# Reading a nanobody interface with a DUF1850 protein

The target is a DUF1850 domain-containing protein from the bacterial family Alcaligenaceae. Its binding site spans several β-strands and nearby loops, where charged side chains lie among aromatic and aliphatic ones.

Target sequence: MLGLTAFIIWPQERLKISFQDQTCYLNESEFSLRWRHSVELQDWQEHYYLSSGQLLLDASYLQSFGAGTPSDGETIVAPEGFVGLRSQVILPALHWIVSANMQGRIISPQGSWEIYRLVPDYTEITIEPKKNFRPFFWLGKNCYDYGYFSDDYRE

The binder is a nanobody, a single antibody domain whose recognition loops are called CDR1, CDR2 and CDR3.

Starting nanobody sequence: EVQLVESGGGLVQPGGSLRLSCAASGFTLSDADYIGWVRRAPGKGEELVARIRPFAQVTSYADSVKGRFTISADISKNTAYLQMNSLRVEDTAVYYCARLELRLDTVKWGTDYWGQGTLVTVSS

In silico complex, binder last:
């Protein structure tokens, strides 16, 4: 049977997340990576956009308890308790190592995923854009189906 | 002081076009995460119509306006624009320019500043 519908279909991009021998997908165009930095227990967050087959690191947010952080770049608006730094780093893929010490989390509009609790310490997480035609958009497992994903508690 | 001043509203026939402007002061557009346009029609709630990340020029639109409206930003003029084409009677509303902030815990966007609004009336 010929796949005659493919020529009308616009490619859709989504995020492909790989860890160990597993792969899942997020149907989102933006997400953050959040983790605990150092023994001071300060959170850091990087915010990314999916754009034109690449990841754009658009901003970093550093938790600060009352003191400004000197910046290599321009500061941006940030929630109370954080310093925001603008970035324009473009990446084809992310390679992120998570552990219980840094408590790496992937946050999207769908919820917060404590992926560090799902995998052994020092597991490499790969995040990359994936183009799919609309008829094949539902192929693959949604990352929301894994454990340690919380959407309602954090809102 | 942060201010957003909208202009360019008015009366237009169905099928017509308008371009709204949003002049920002008290901050530089390149420092903002997003600038957006919110509209409120009589007896209706607020609708986020379009948003743009000014420096990266990343845009998003409500389904009700996709293909008809285009948001843009001119950083050198510290101004954002909403080009509205193929206007319909249901587009009649007060349009507000808004500065949006990222909610870090949820990766969702909220409004922290908006202007006084500009009225758009689409009527024969």

Residues are numbered sequentially along each chain, not by an antibody convention. All structures and binding changes described here are computational predictions rather than experimental observations. Each variant adds one mutation to the baseline, meaning the best design so far, and is compared with it.

## Along CDR3

Does Thr106→Lys make the nanobody less effective at binding the target? Yes, it is predicted to be less effective. Binder Thr106 only grazes target Ile107, Ser108, Pro109 and Arg154. A longer, positively charged side chain might be unwelcome near that arginine, but the variant cannot be placed reliably on the target, so this remains a guess. Threonine stays.

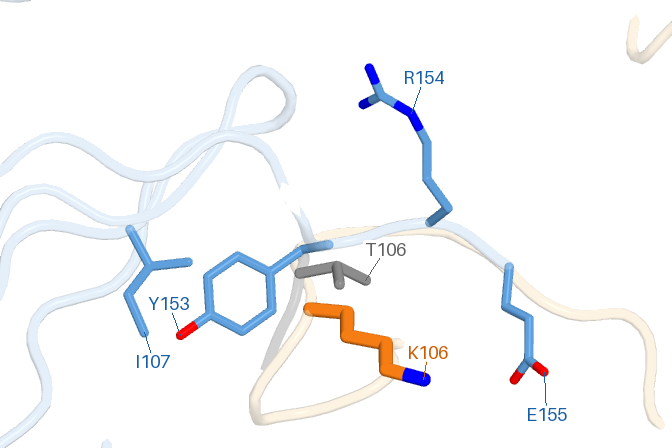
Binder Thr106→Lys, with the old side chain in gray, the new one in orange, and target Ile107, Tyr153, Arg154 and Glu155 in blue. Dashes in these pictures mark polar contacts in a single prediction; the discussion ignores those that don't recur across predictions.

What would you expect from Leu104→His? Expect much weaker binding. Binder Leu104 nestles against target Gln45, Tyr61, Pro79 and Phe82, while its backbone forms a hydrogen bond to Gln45. With histidine, no dependable bound arrangement emerges. Its flat, polar ring is probably a poor substitute for leucine in this largely hydrophobic patch, and the baseline is unchanged.

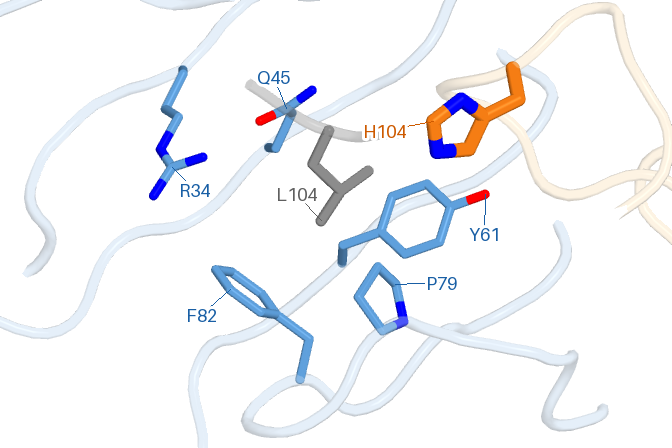
Binder Leu104→His, overlaid on the baseline pose, with target Arg34, Gln45, Tyr61, Pro79 and Phe82.

Does Lys108→Tyr strengthen or weaken the complex? It greatly weakens the modelled complex. Binder Lys108 rests against target Pro109, whereas the position of the tyrosine variant is uncertain. A rigid ring may not fit where a flexible chain does, although this modest contact does not explain so large a loss. Lysine is retained.

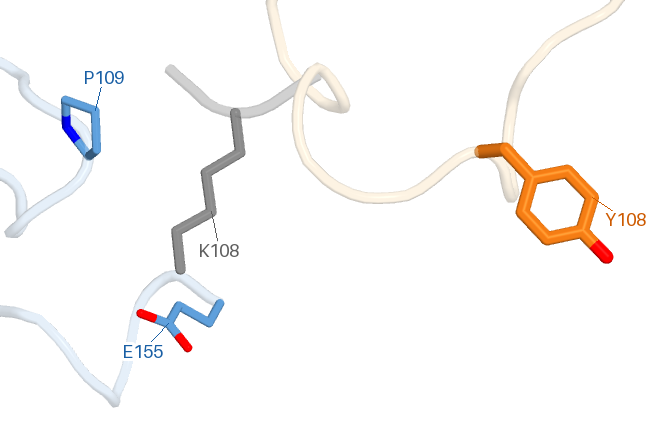
Binder Lys108→Tyr, superimposed on the baseline pose, near target Pro109 and Glu155.

Would the nanobody bind better or worse after Val107→Trp? Worse, according to the prediction. Binder Val107 fits against target Glu30, Ile107, Ser108 and Pro109, and the new contacts cannot be assigned with confidence. Tryptophan is also hydrophobic but much larger, which suggests that space is limited here. The baseline keeps valine.

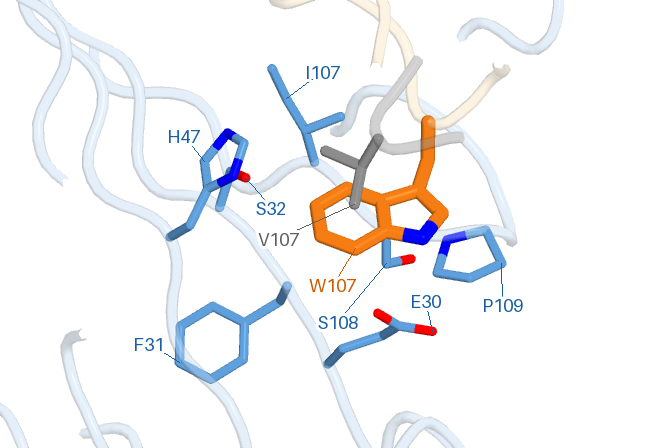
Binder Val107→Trp among target residues including Glu30, His47, Ile107, Ser108 and Pro109.

## CDR1 beside target Arg86 and Tyr49

Does Ser30→Glu make the nanobody a less effective binder? No, it is predicted to be about equally effective. Binder Ser30 hydrogen-bonds to target Arg86 through its backbone, and glutamate preserves that bond. A main-chain contact can often survive a change of side chain. The added negative charge forms no salt bridge with the arginine, and the mutation is not carried forward.

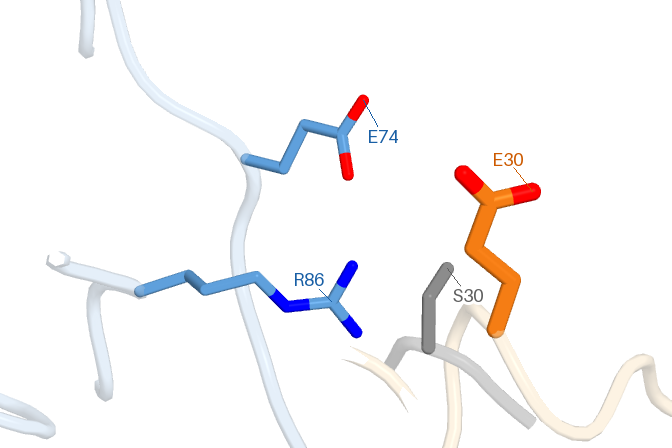
Binder Ser30→Glu beside target Glu74 and Arg86.

What should happen with Tyr34→Ile? Expect roughly unchanged binding. Binder Tyr34 lies against target Tyr49 and forms a hydrogen bond with it, while isoleucine hardly reaches that ring. Since losing both interactions costs so little, tyrosine seems to contribute little net benefit in this setting. The starting design remains the baseline.

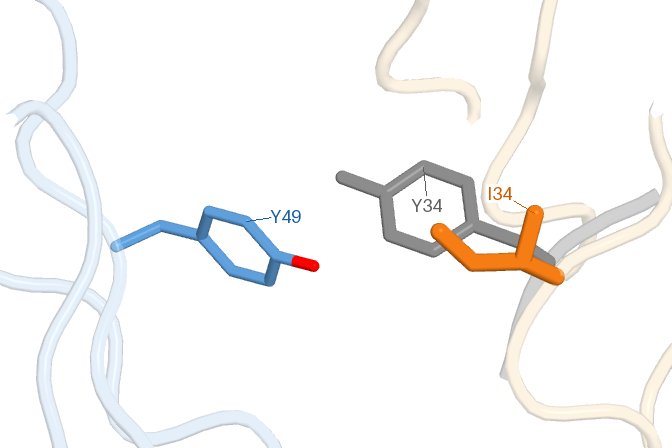
Binder Tyr34→Ile next to target Tyr49.

## The middle of CDR3

Does Thr106→Tyr make the complex stronger or weaker? Far weaker, by computation. Threonine's light contact with target Ile107, Ser108, Pro109 and Arg154 gives way to a complex with no well-defined arrangement. Lysine and tyrosine both fare poorly here, so size or an effect on loop shape is a likelier common cause than charge alone. Threonine stays, a reminder that sparse contact need not mean spare room.

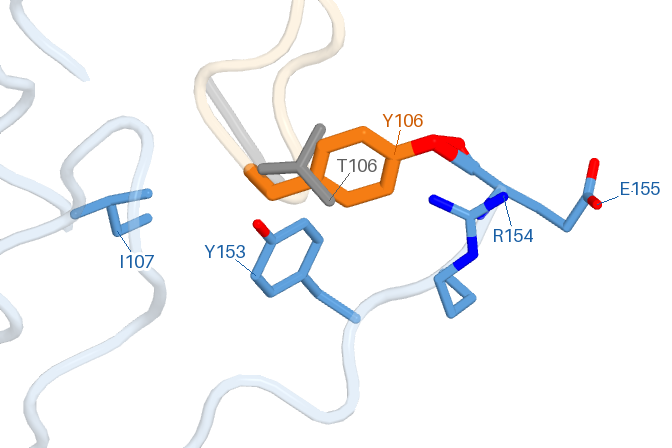
Binder Thr106→Tyr with target Ile107, Tyr153, Arg154 and Glu155.

Would binding be better or worse after Asp105→Gly? Neither, as predicted binding is similar. Binder Asp105 forms a salt bridge with target Arg34, while glycine merely brushes target Arg34, Ile107, Tyr153 and Glu155. The bridge appears dispensable, perhaps because its attraction is offset by the cost of drawing charged groups away from water. With no gain from glycine, aspartate remains.

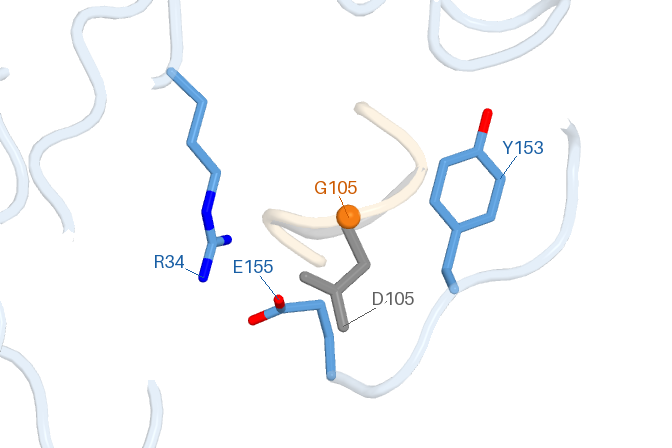
Binder Asp105→Gly near target Arg34, Tyr153 and Glu155.

Does Leu104→Pro leave the nanobody less able to bind? Yes, predicted binding falls. Leucine offers both a backbone hydrogen bond to target Gln45 and a side chain that reaches target Tyr61, Pro79 and Phe82. Proline is nonpolar too, but it is shorter, restricts the backbone and lacks an amide hydrogen. Any of these differences could matter, and the variant's placement is too uncertain to distinguish them. Leucine is kept.

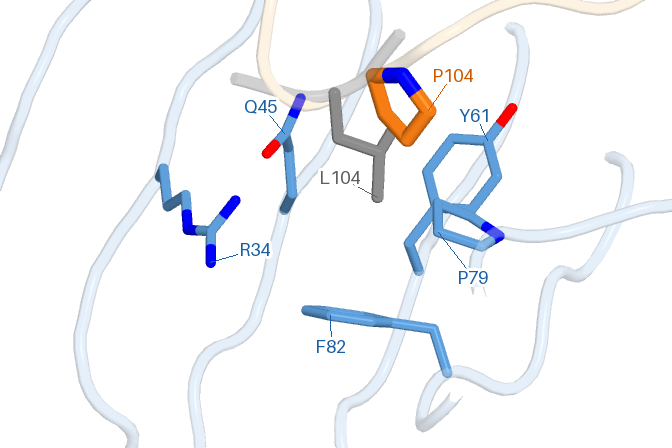
Binder Leu104→Pro with target Arg34, Gln45, Tyr61, Pro79 and Phe82.

## CDR1 facing the target's strands

What would you expect if Asp33→Leu were introduced? Expect stronger binding. Binder Asp33 hydrogen-bonds to target Tyr61, but it also sits close to target Asp58, another negative charge. Leucine gives up the hydrogen bond and settles against target Ala59 and Ile76. Relief of the repulsion, possibly helped by nonpolar contact, is a plausible reason for the gain. Next door, binder Tyr34 loses its hydrogen bond to target Tyr49. The Leu33 variant becomes the baseline.

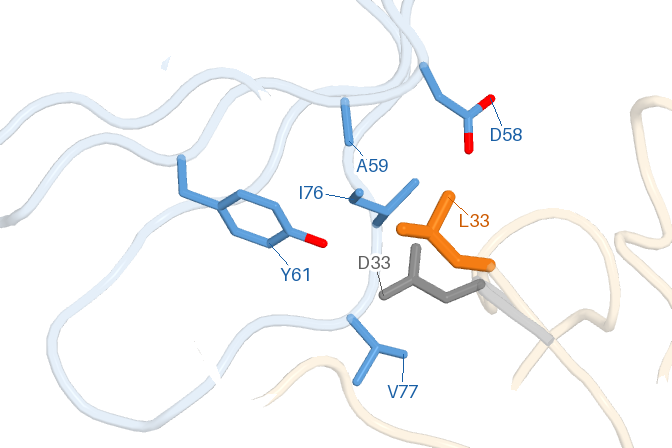
Binder Asp33→Leu among target Asp58, Ala59, Tyr61, Ile76 and Val77.

Does Tyr34→His strengthen or weaken this complex? It is predicted to strengthen it. In the Leu33 baseline, binder Tyr34 has no persistent contact with the target. Histidine leans against target Tyr49 and restores a hydrogen bond to it. Isoleucine's neutral result in the starting design shows that such contacts do not always pay, so the smaller polar ring may make them with better geometry, at least beside Leu33. His34 is carried forward.

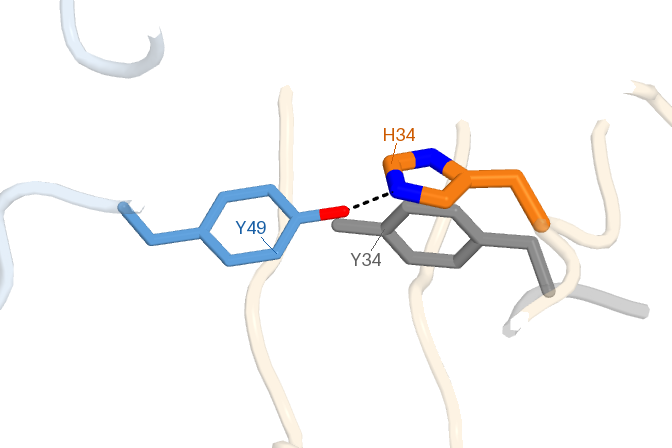
Binder Tyr34→His next to target Tyr49.

## CDR3 at the aromatic patch

Would this baseline bind better or worse after Leu104→Thr? Much worse, the calculation suggests. Leucine still lies against target Gln45, Tyr61, Pro79 and Phe82, while the threonine variant has no trustworthy placement. Shorter and bearing a hydroxyl group, threonine probably cannot cover the same nonpolar surface. The mutation is set aside.

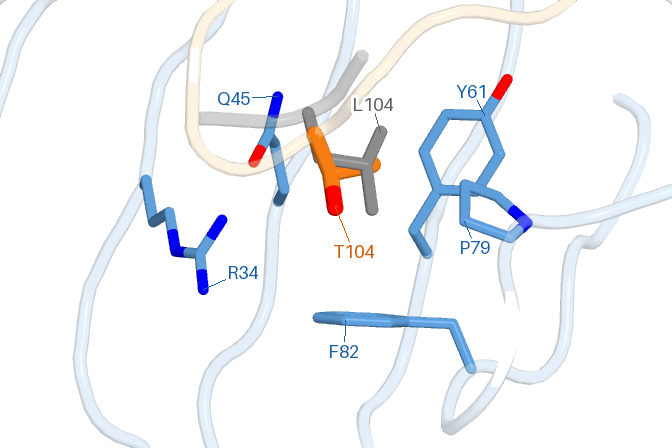
Binder Leu104→Thr with target Arg34, Gln45, Tyr61, Pro79 and Phe82.

Does Leu104→Gln render the nanobody less effective? Yes, far less effective in the prediction, and again no clear binding mode emerges. Glutamine has the length that threonine lacks, but it would bring a polar amide toward target Tyr61, Pro79 and Phe82. Together with histidine, proline and threonine, it suggests that the patch needs both hydrophobic character and a suitable shape. Leucine stays.

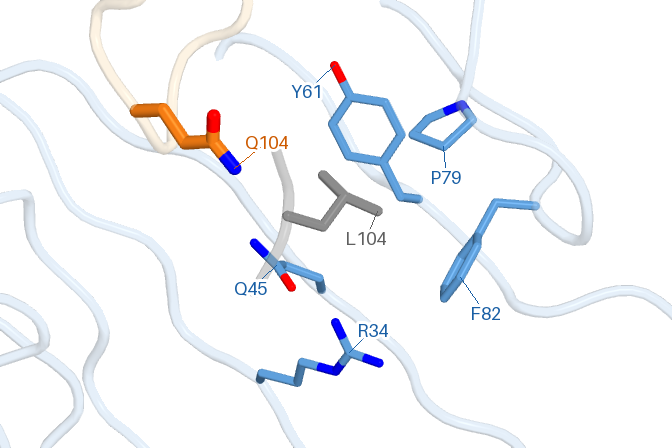
Binder Leu104→Gln, overlaid on the baseline pose, with target Arg34, Gln45, Tyr61, Pro79 and Phe82.

## CDR2 and CDR1 around target Arg86 and Gln88

What is the likely effect of Phe55→Arg? Expect weaker binding. Binder Phe55 lies against target Arg86 and Gln88. Arginine keeps both contacts but puts a positive charge close to Arg86, and that repulsion is the probable cause of the loss.

Elsewhere, binder Arg51 gains a hydrogen bond to target Tyr49, and binder Arg53 gains one to the backbone of target Ser87. Contact is lost between binder Ala32 and target Ile76, and between binder Arg53 and target Tyr49. The new bonds apparently fail to compensate, and phenylalanine is retained.

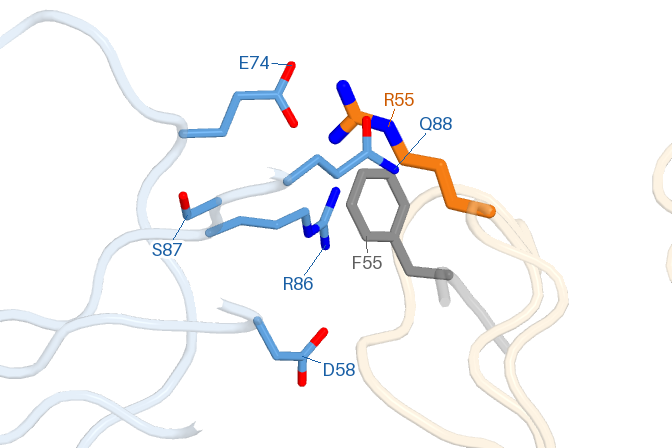
Binder Phe55→Arg near target Asp58, Glu74, Arg86, Ser87 and Gln88.

Does Ala56→Pro strengthen or weaken the complex? It greatly strengthens the modelled complex. Binder Ala56 only skims target Leu56 and Asp58, whereas the proline ring fits against target Leu56 and Gln88. Proline may both fill this space and hold CDR2 in a favorable shape.

The surroundings adjust too. Binder His34 gains a hydrogen bond to target Asp58, binder Arg51 gains one to target Tyr49, and binder Arg53 trades contact with target Tyr49 for target Leu56. Binder Ala32 and Phe55 lose their packing against target Ile76 and Arg86, respectively. The benefit cannot be assigned to any single contact. Pro56 joins the baseline.

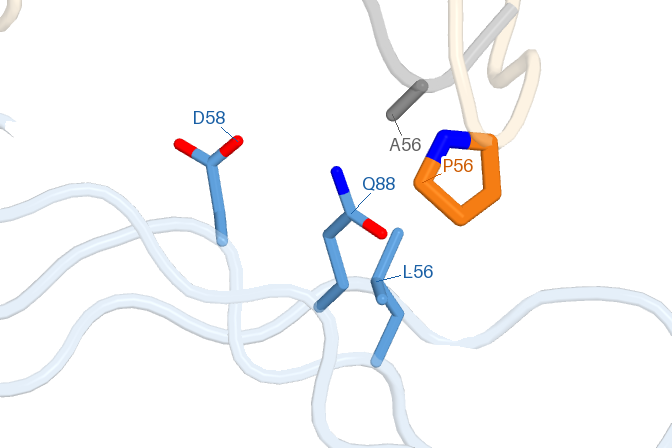
Binder Ala56→Pro beside target Leu56, Asp58 and Gln88.

Would the nanobody bind better or worse after Leu33→Pro? Neither, it is expected to bind similarly. In this baseline, binder Leu33 rests against target Ile76 and Arg86, while proline makes only glancing contact with Arg86. The backbone hydrogen bond to that arginine passes from binder Ser30 to Ala32. Binder Arg53 loses its packing against target Asp58 and comes near the like charge of target Arg86.

Tolerance of proline suggests that the earlier gain at position 33 may owe more to removing aspartate's charge than to leucine's particular shape. Leucine is kept.

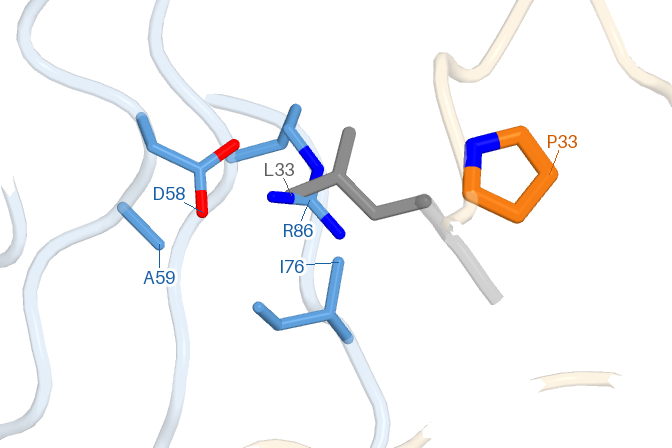
Binder Leu33→Pro with target Asp58, Ala59, Ile76 and Arg86.

## The whole interface

The highest-ranked design combines Asp33→Leu, Tyr34→His and Ala56→Pro. It is predicted to bind far better than the starting nanobody, and its interface is modelled with confidence.

Final nanobody sequence: EVQLVESGGGLVQPGGSLRLSCAASGFTLSDALHIGWVRRAPGKGEELVARIRPFPQVTSYADSVKGRFTISADISKNTAYLQMNSLRVEDTAVYYCARLELRLDTVKWGTDYWGQGTLVTVSS

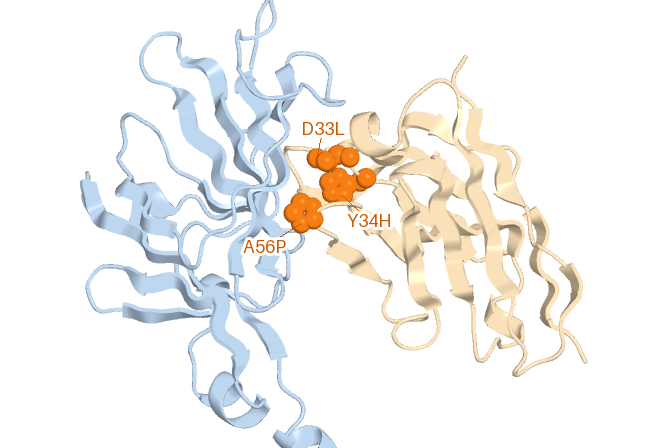
The whole final complex, with the target in pale blue, the binder in pale orange and the side chains that differ from the start as orange spheres.

In CDR3, the predictions favor leucine at binder position 104, against target Gln45, Tyr61, Pro79 and Phe82, with compact side chains at 106 and 107. Binder Glu101 and Leu102 extend the contact surface, and binder Trp109 hydrogen-bonds to target Glu30, although no variant tests these residues. The salt bridge from binder Asp105 seems optional.

In CDR1, they favor an uncharged residue at 33 and histidine at 34, where a small polar ring can hydrogen-bond to target Tyr49 and Asp58. In CDR2, they favor phenylalanine over arginine at 55, and proline at 56 against target Leu56 and Gln88. Binder Arg51 and Arg53, also untested, form salt bridges with target Glu30 and Asp58, respectively.

The predictions argue against polar residues or proline at binder position 104, large side chains at 106 and 107, and tyrosine in place of Lys108. They also discourage pairing like charges, whether an acid at binder position 33 beside target Asp58 or a base at binder position 55 beside target Arg86.